A binder for this site on the beta subunit of a C-deglycosylation enzyme from Bacillota faced a mixed chemical problem. The target offered aliphatic side chains on a helical stretch, alongside loops bearing tyrosines, leucines and positively charged residues. An 81-residue helical minibinder had to match both kinds of surface at once.

Target sequence: MLEKDLIQARGFKNTVSEDGTVTGFQVRVRLVYYRGIWLSQIRPGSVFVDGEEYKPDQIKWKFGNKVYSVDELSQTGDIMWNLLEPATLFVVKPGGLSMGYHDVKVDYLFSSSYMPPVIDTLISETTTGDHKRKLLLVE

Starting binder: HIEELKKRHAEYERELIELDKAMGGFGDFYKLLEKYSKKTVAAVILAMDSAEAFREAKSEEEMEVLLDRLEDNLEIIRAAQ

Here is the predicted structure of the unmutated complex.
Amino acid sequence: MLEKDLIQARGFKNTVSEDGTVTGFQVRVRLVYYRGIWLSQIRPGSVFVDGEEYKPDQIKWKFGNKVYSVDELSQTGDIMWNLLEPATLFVVKPGGLSMGYHDVKVDYLFSSSYMPPVIDTLISETTTGDHKRKLLLVE
Amino acid sequence: HIEELKKRHAEYERELIELDKAMGGFGDFYKLLEKYSKKTVAAVILAMDSAEAFREAKSEEEMEVLLDRLEDNLEIIRAAQ
Repeated sequence: MLEKDLIQARGFKNTVSEDGTVTGFQVRVRLVYYRGIWLSQIRPGSVFVDGEEYKPDQIKWKFGNKVYSVDELSQTGDIMWNLLEPATLFVVKPGGLSMGYHDVKVDYLFSSSYMPPVIDTLISETTTGDHKRKLLLVE
Repeated sequence: HIEELKKRHAEYERELIELDKAMGGFGDFYKLLEKYSKKTVAAVILAMDSAEAFREAKSEEEMEVLLDRLEDNLEIIRAAQ
């Protein structure tokens, strides 16, 4: 079920590799727009947890069953991120996050692609805004 | 539940018509920028686009998402009045 918030409470958890190592954490975000966008329209930003910044090169984006680096997103013009399917962001952090509550902020923008340059990013800045959510980690 | 969503959409479209008149017309976004903040002008664009996209929505879930977009942007425009 798609939550109204940009940041989804569902799917907030530590990530575990096949050998049992906790390699980081994941958080899911929705597209806040009136239509889908191509992955190349995404302008990735940082994830903040309790004020600690994780930069775009520490983050991979999952759409469907495929995982993309920031560079791969920019090169992908034929896959759409739609309104109803959140993306999963995998954040590199050895050992992951502690159990309990965390203050999470996710920054991303996107190009509207059909607007004049002076307005282009203004749309996403208004739409995505300063999105923060307190989330509970239980695994 | 679809009929309720359509009723809300119609109410919001009527509100956009009144705001269009009150704000001097939505036809020229550069002219709106002379009087209103970037945030407000972006909200006008998004509200108009969301209201139009609602008419083409293929599912109740999509209608709900688009009404949320429309309502959130209307709140920004209202705050500028």

All structures and effects on binding were computed rather than measured. Each mutant was made from the current lead, initially the starting binder, and compared with it.

## Mutant 1: L46→K

In brief, the prediction for L46→K was far worse. Binder L46, on helix 3, had rested against target Y33, I123 and T126. The mutant could not be placed reliably on the target, so its contacts were unknown. A likely explanation was the cost of stripping water from a charged amine in a largely nonpolar site.

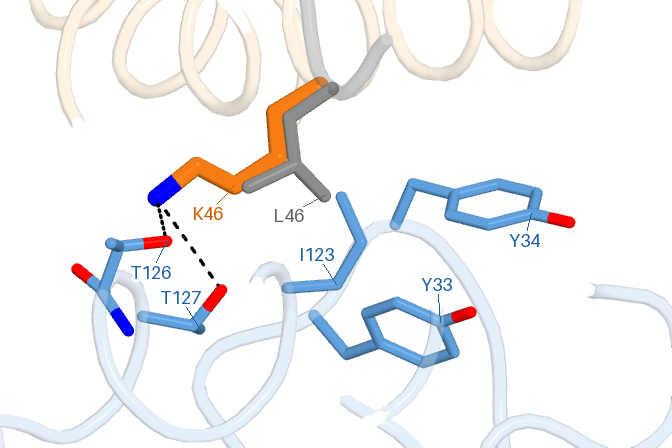
L46→K, with the old side chain in gray, the new one in orange, and target Y33, Y34, I123, T126 and T127 in blue. In every panel, a dashed line is a polar contact in that particular model; the text follows the consensus of the predictions, so the two can differ.

## Mutant 2: L66→W

With L66→W, the binder was predicted to underperform the current lead by a wide margin. The leucine, on helix 4, had lain against target Y34, and no dependable arrangement emerged for the tryptophan mutant. Both side chains are hydrophobic, which suggested that the indole had the wrong size or shape.

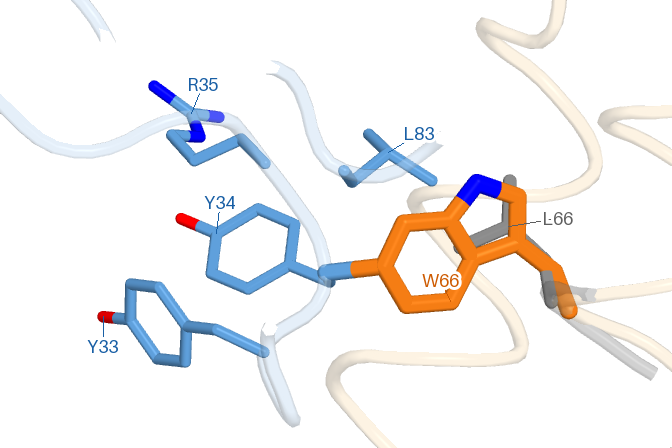
L66→W beside target Y33, Y34, R35 and L83.

## Mutant 3: I45→L

When I45→L was introduced, the modelled complex was weaker. Binder I45, on helix 3, had met target M115, I119 and I123, whereas the mutant's placement was uncertain. Leucine has the same atoms but branches one carbon farther out, so this patch may have been sensitive to shape.

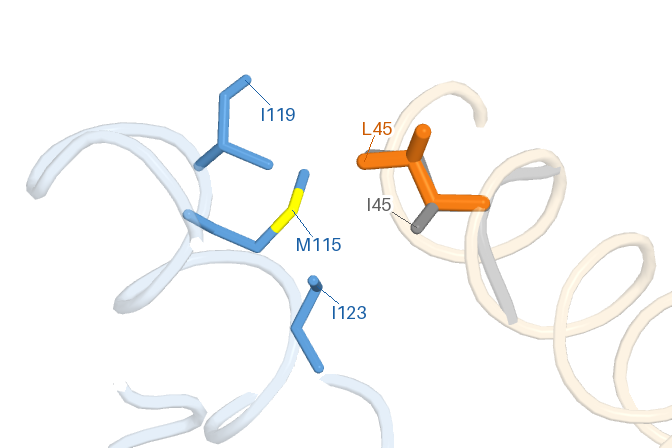
I45→L with target M115, I119 and I123.

## Mutant 4: A43→S and L46→Y

For A43→S with L46→Y, the computed verdict was strongly unfavorable. On helix 3, A43 had made no lasting target contact, while L46 had engaged target Y33, I123 and T126. The mutant gave no trustworthy bound structure. The larger, hydroxyl-bearing tyrosine was the likelier cause, although the two mutations were not separated.

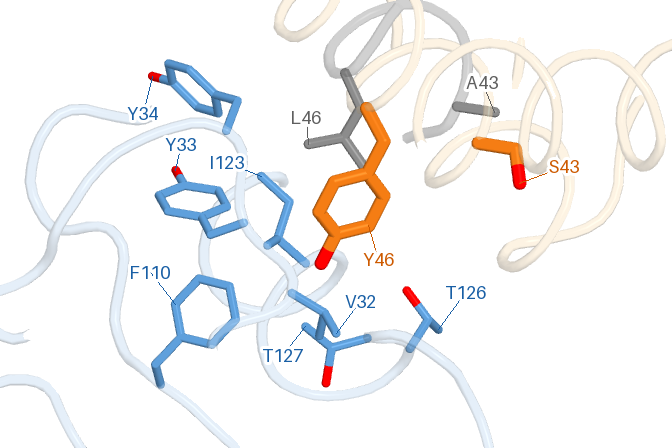
L46→Y and A43→S, with target residues including Y33, F110, I123 and T126.

## Mutant 5: E61→W

The short summary of E61→W was much worse predicted binding. Binder E61, on helix 4, had touched target L84, as a glutamate can through its methylene groups. Tryptophan might seem a natural partner for leucine, but the mutant's position on the target was unresolved, and the contacts did not explain the loss.

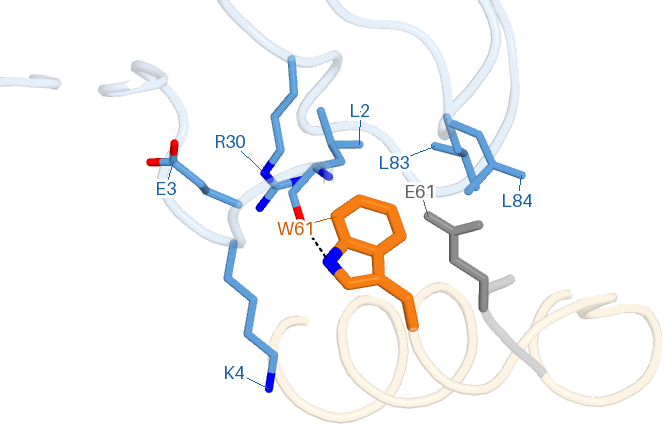
E61→W near target L2, E3, K4, R30, L83 and L84.

## Mutant 6: D49→M

The D49→M mutant outperformed the current lead in the predictions. The aspartate, on helix 3, had leaned on target Y34 and hydrogen-bonded to target Y114. Methionine kept the Y34 contact without that bond, and binder L66 gained a contact with target L83.

A hydrogen bond does not always repay the cost of desolvating a carboxylate, and a flexible, nonpolar side chain probably suited the aromatic ring better. D49→M was carried forward.

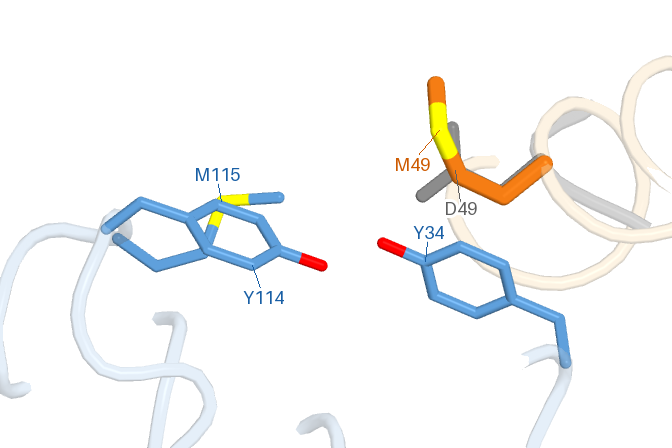
D49→M with target Y34, Y114 and M115.

## Mutant 7: F29→P and L70→M

When F29→P and L70→M were introduced together, the complex was predicted to be tighter. F29, on helix 2, had lacked a persistent target contact, and the proline just grazed target I119. Position 70, on helix 4, had no regular partner on the target before or after. So small a change in contacts did not explain the gain, and neither mutation could be credited alone. Both were kept.

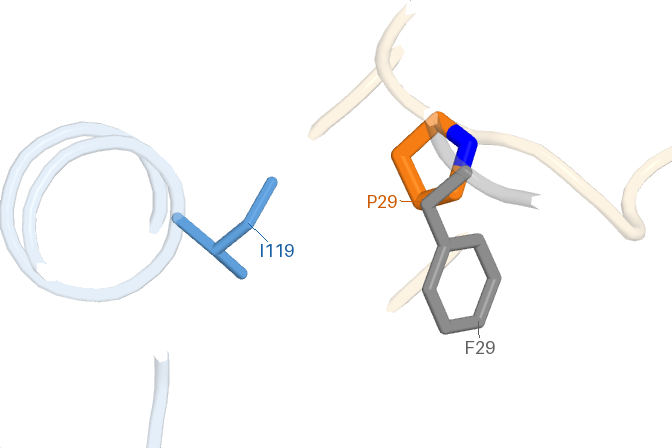
F29→P beside target I119.

## Mutant 8: L66→T

For L66→T, the predicted effect on binding was highly unfavorable. Leucine had sat against target Y34, which the shorter threonine scarcely reached. Threonine is also more polar and less comfortable in a helix. Together with the tryptophan result, this suggested a need for a medium-sized hydrophobic side chain.

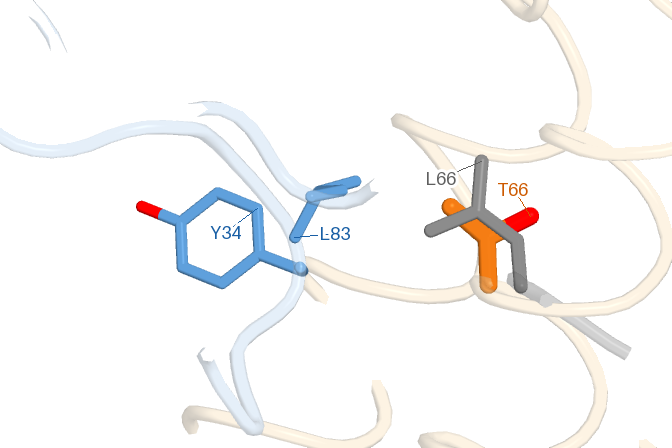
L66→T with target Y34 and L83.

## Mutant 9: D68→I

Put simply, D68→I came out far worse in the calculation. Binder D68, on helix 4, had formed a salt bridge with target K4. Isoleucine still touched that lysine but could not compensate its charge, so the lost ion pair was the probable cause. A more hydrophobic side chain was not automatically a better one.

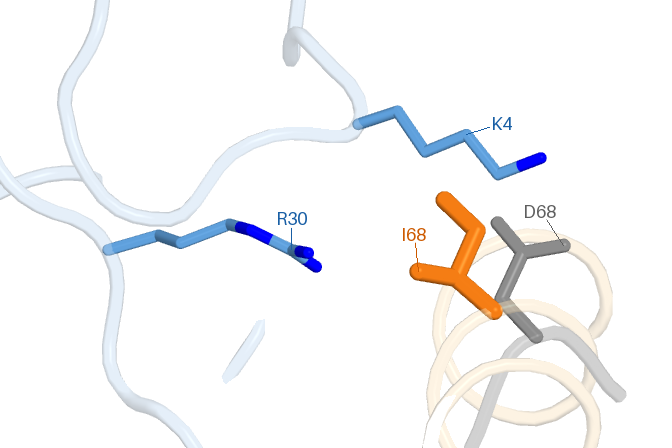
D68→I with target K4 and R30.

## Mutant 10: A42→Q

The binder carrying A42→Q was predicted to fall short of the current lead. Alanine, on helix 3, had nestled against target L122 and T126. Glutamine hydrogen-bonded to the backbone of both and contacted target T126 and T128, but gave up the packing against L122. The new bonds apparently did not make up for accommodating a long polar chain where a methyl group had fitted.

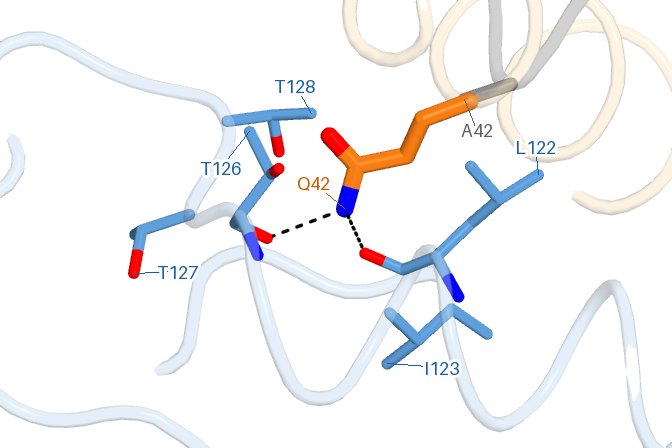
A42→Q among target L122, I123, T126, T127 and T128.

## Mutant 11: L46→F

With L46→F in place, the computed complex was much weaker. In the current lead, the leucine lay among target Y33, Y34, I123 and T127. Phenylalanine retained Y33 and I123 and reached target T128, but lost Y34 and T127. Elsewhere, binder E62 picked up target L84. Hydrophobicity alone seemed insufficient here, perhaps because a flat ring could not reproduce leucine's fit.

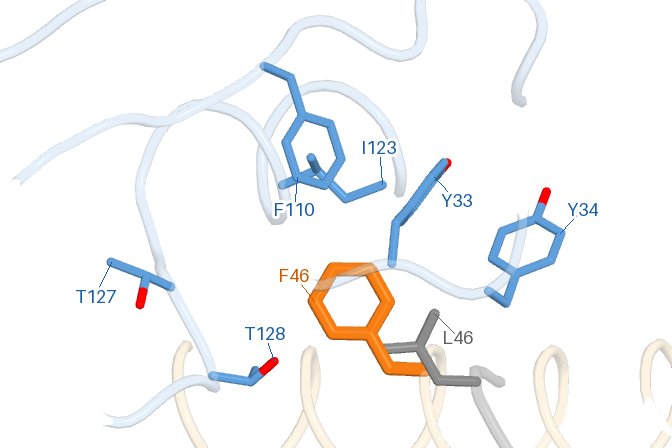
L46→F with target Y33, Y34, F110, I123, T127 and T128.

## Mutant 12: Y30→E

On Y30→E, the predicted binding verdict was neutral. The tyrosine, on helix 2, had rested on target V118, while glutamate only brushed it, and binder K39 gained a contact with target T126. Either the V118 contact contributed little or the new one offset its weakening. The current lead kept Y30.

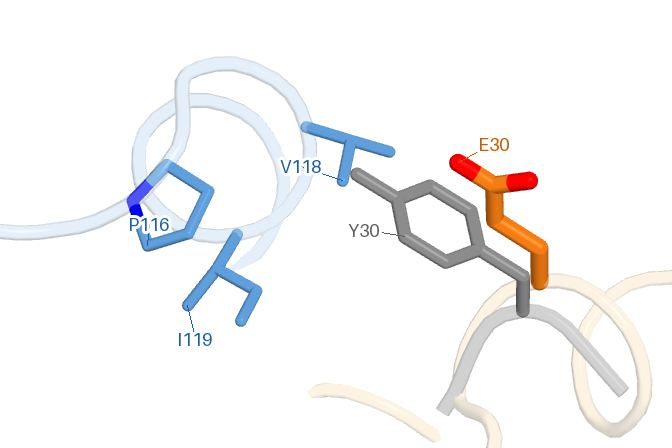
Y30→E near target P116, V118 and I119.

## Mutant 13: L46→D

The prediction for L46→D could be summed up as far worse. Aspartate only skimmed target Y33 and Y34 and lost leucine's contacts with target I123 and T127. It was probably both too short and too polar for this site. Binder D72 gained a salt bridge with target K4, and binder R69 no longer lay close to the like-charged target R30, but these changes did not rescue the mutant.

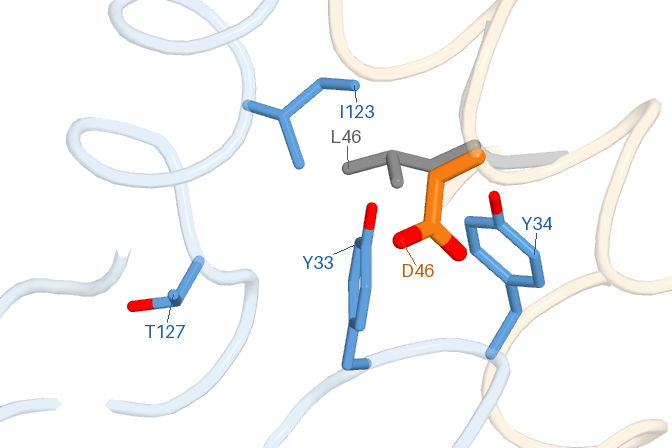
L46→D with target Y33, Y34, I123 and T127.

## Mutant 14: R69→E

On assessment, R69→E trailed the current lead in predicted binding. The arginine, on helix 4, had contacted target V32 and Y33 while holding its positive charge near target R30. Glutamate formed a salt bridge with R30, and binder D72 paired with target K4, but the V32 and Y33 contacts disappeared. The lost packing seemed to matter more than the improved charge pairing.

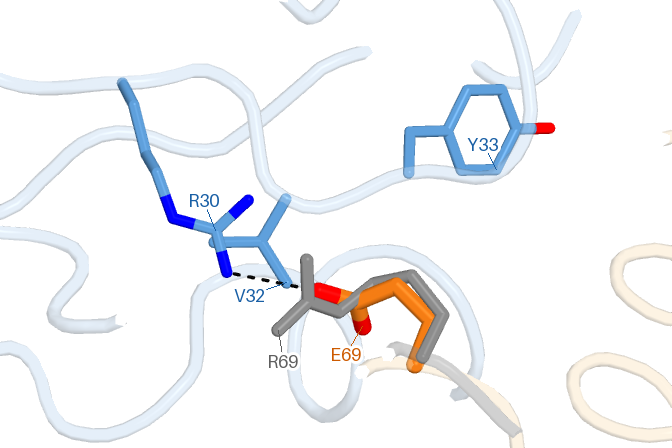
R69→E beside target R30, V32 and Y33.

## Mutant 15: R69→L

Introducing R69→L made the modelled complex tighter. Leucine removed the positive charge near target R30 and settled against target Y33 and Y34, where arginine had met V32 and Y33. Binder K39 also reached target T126, and binder D72 formed a salt bridge with target K4.

That bridge had appeared with glutamate too, so it was unlikely to explain the gain alone. More plausibly, leucine relieved the repulsion while still covering nonpolar surface. R69→L joined the current lead.

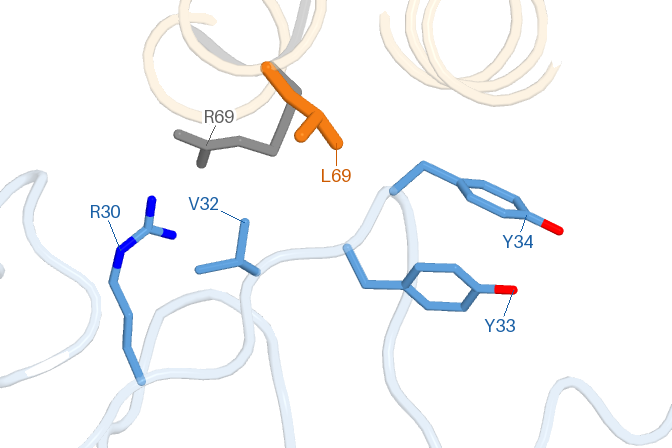
R69→L with target R30, V32, Y33 and Y34.

## Mutant 16: E61→F

For E61→F, the computed binding verdict was unfavorable. Phenylalanine kept glutamate's contact with target L84 and added target L2, E3 and K4, but the binder moved on the target. Binder P29, K38 and E62 gained contacts with target P116, I119 and L84, respectively. Meanwhile, binder Y30 left target V118, and target K4 lost both its contact with binder D68 and its salt bridge with binder D72.

The ring may have been accommodated at the expense of the wider interface, a reading consistent with the earlier tryptophan result.

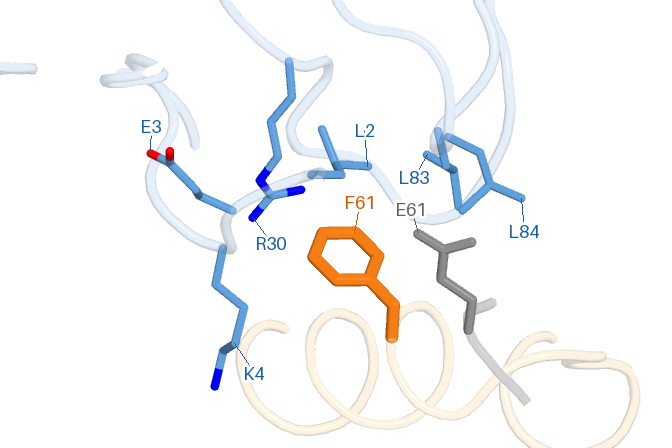
E61→F among target L2, E3, K4, R30, L83 and L84.

## Mutant 17: Y30→Q and L33→Y

In a word, the predicted effect of Y30→Q with L33→Y was neutral. On binder helix 2, glutamine at position 30 lost the contact with target V118, while tyrosine at position 33 met target L122 as leucine had. Binder A42 lost its own contact with L122. Both mutated positions appeared tolerant, although opposing effects could have cancelled. Neither mutation was retained.

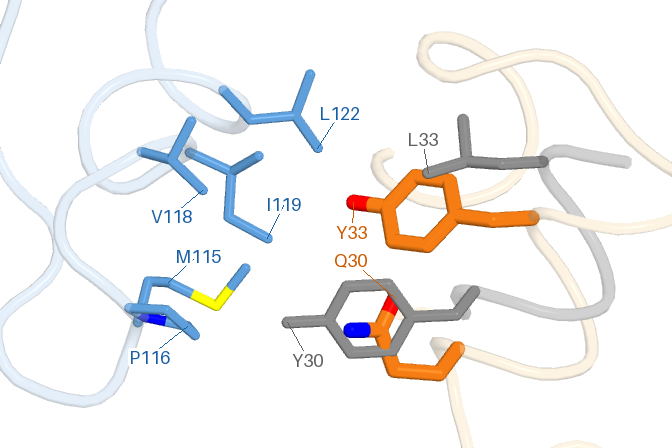
Binder L33→Y and Y30→Q with target M115, P116, V118, I119 and L122.

## The best design and what the predictions favored

The best design was mutant 15, which combined F29→P, D49→M, R69→L and L70→M. It ranked far above the starting binder in predicted binding, and its interface was modelled with confidence.

Final sequence: HIEELKKRHAEYERELIELDKAMGGFGDPYKLLEKYSKKTVAAVILAMMSAEAFREAKSEEEMEVLLDLMEDNLEIIRAAQ

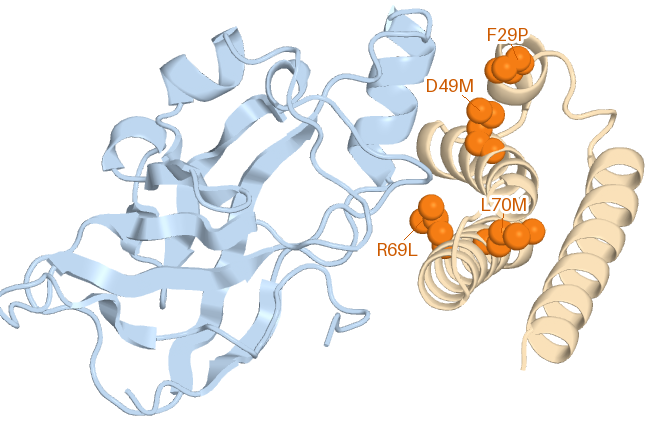
The whole final complex, with the target in pale blue, the binder in pale orange and the side chains that differ from the start as orange spheres.

The predictions favored a closely fitted hydrophobic interface carried by binder helices 3 and 4. On helix 3, that meant a small alanine at 42 against target L122 and T126, isoleucine at 45 against target I119 and I123, and leucine at 46 among target Y33, I123 and T127. Around target Y34, the preferred binder residues were methionine at 49 and leucines at 66 and 69. Near target K4, the predictions favored acidic side chains, with direct evidence for binder D68, although D72 held the salt bridge in the final model.

Binder position 30 tolerated polar replacements, position 33 possibly tolerated a ring, and P29 and M70 were supported only as a pair. The choices to avoid were charged or aromatic residues at binder position 46, aspartate at 49, either charge at 69, aromatic rings at 61, a long polar chain at 42, and a much larger or a smaller, polar residue at 66. Added hydrogen bonds and salt bridges brought no predicted advantage when they came at the cost of well-fitted nonpolar contacts.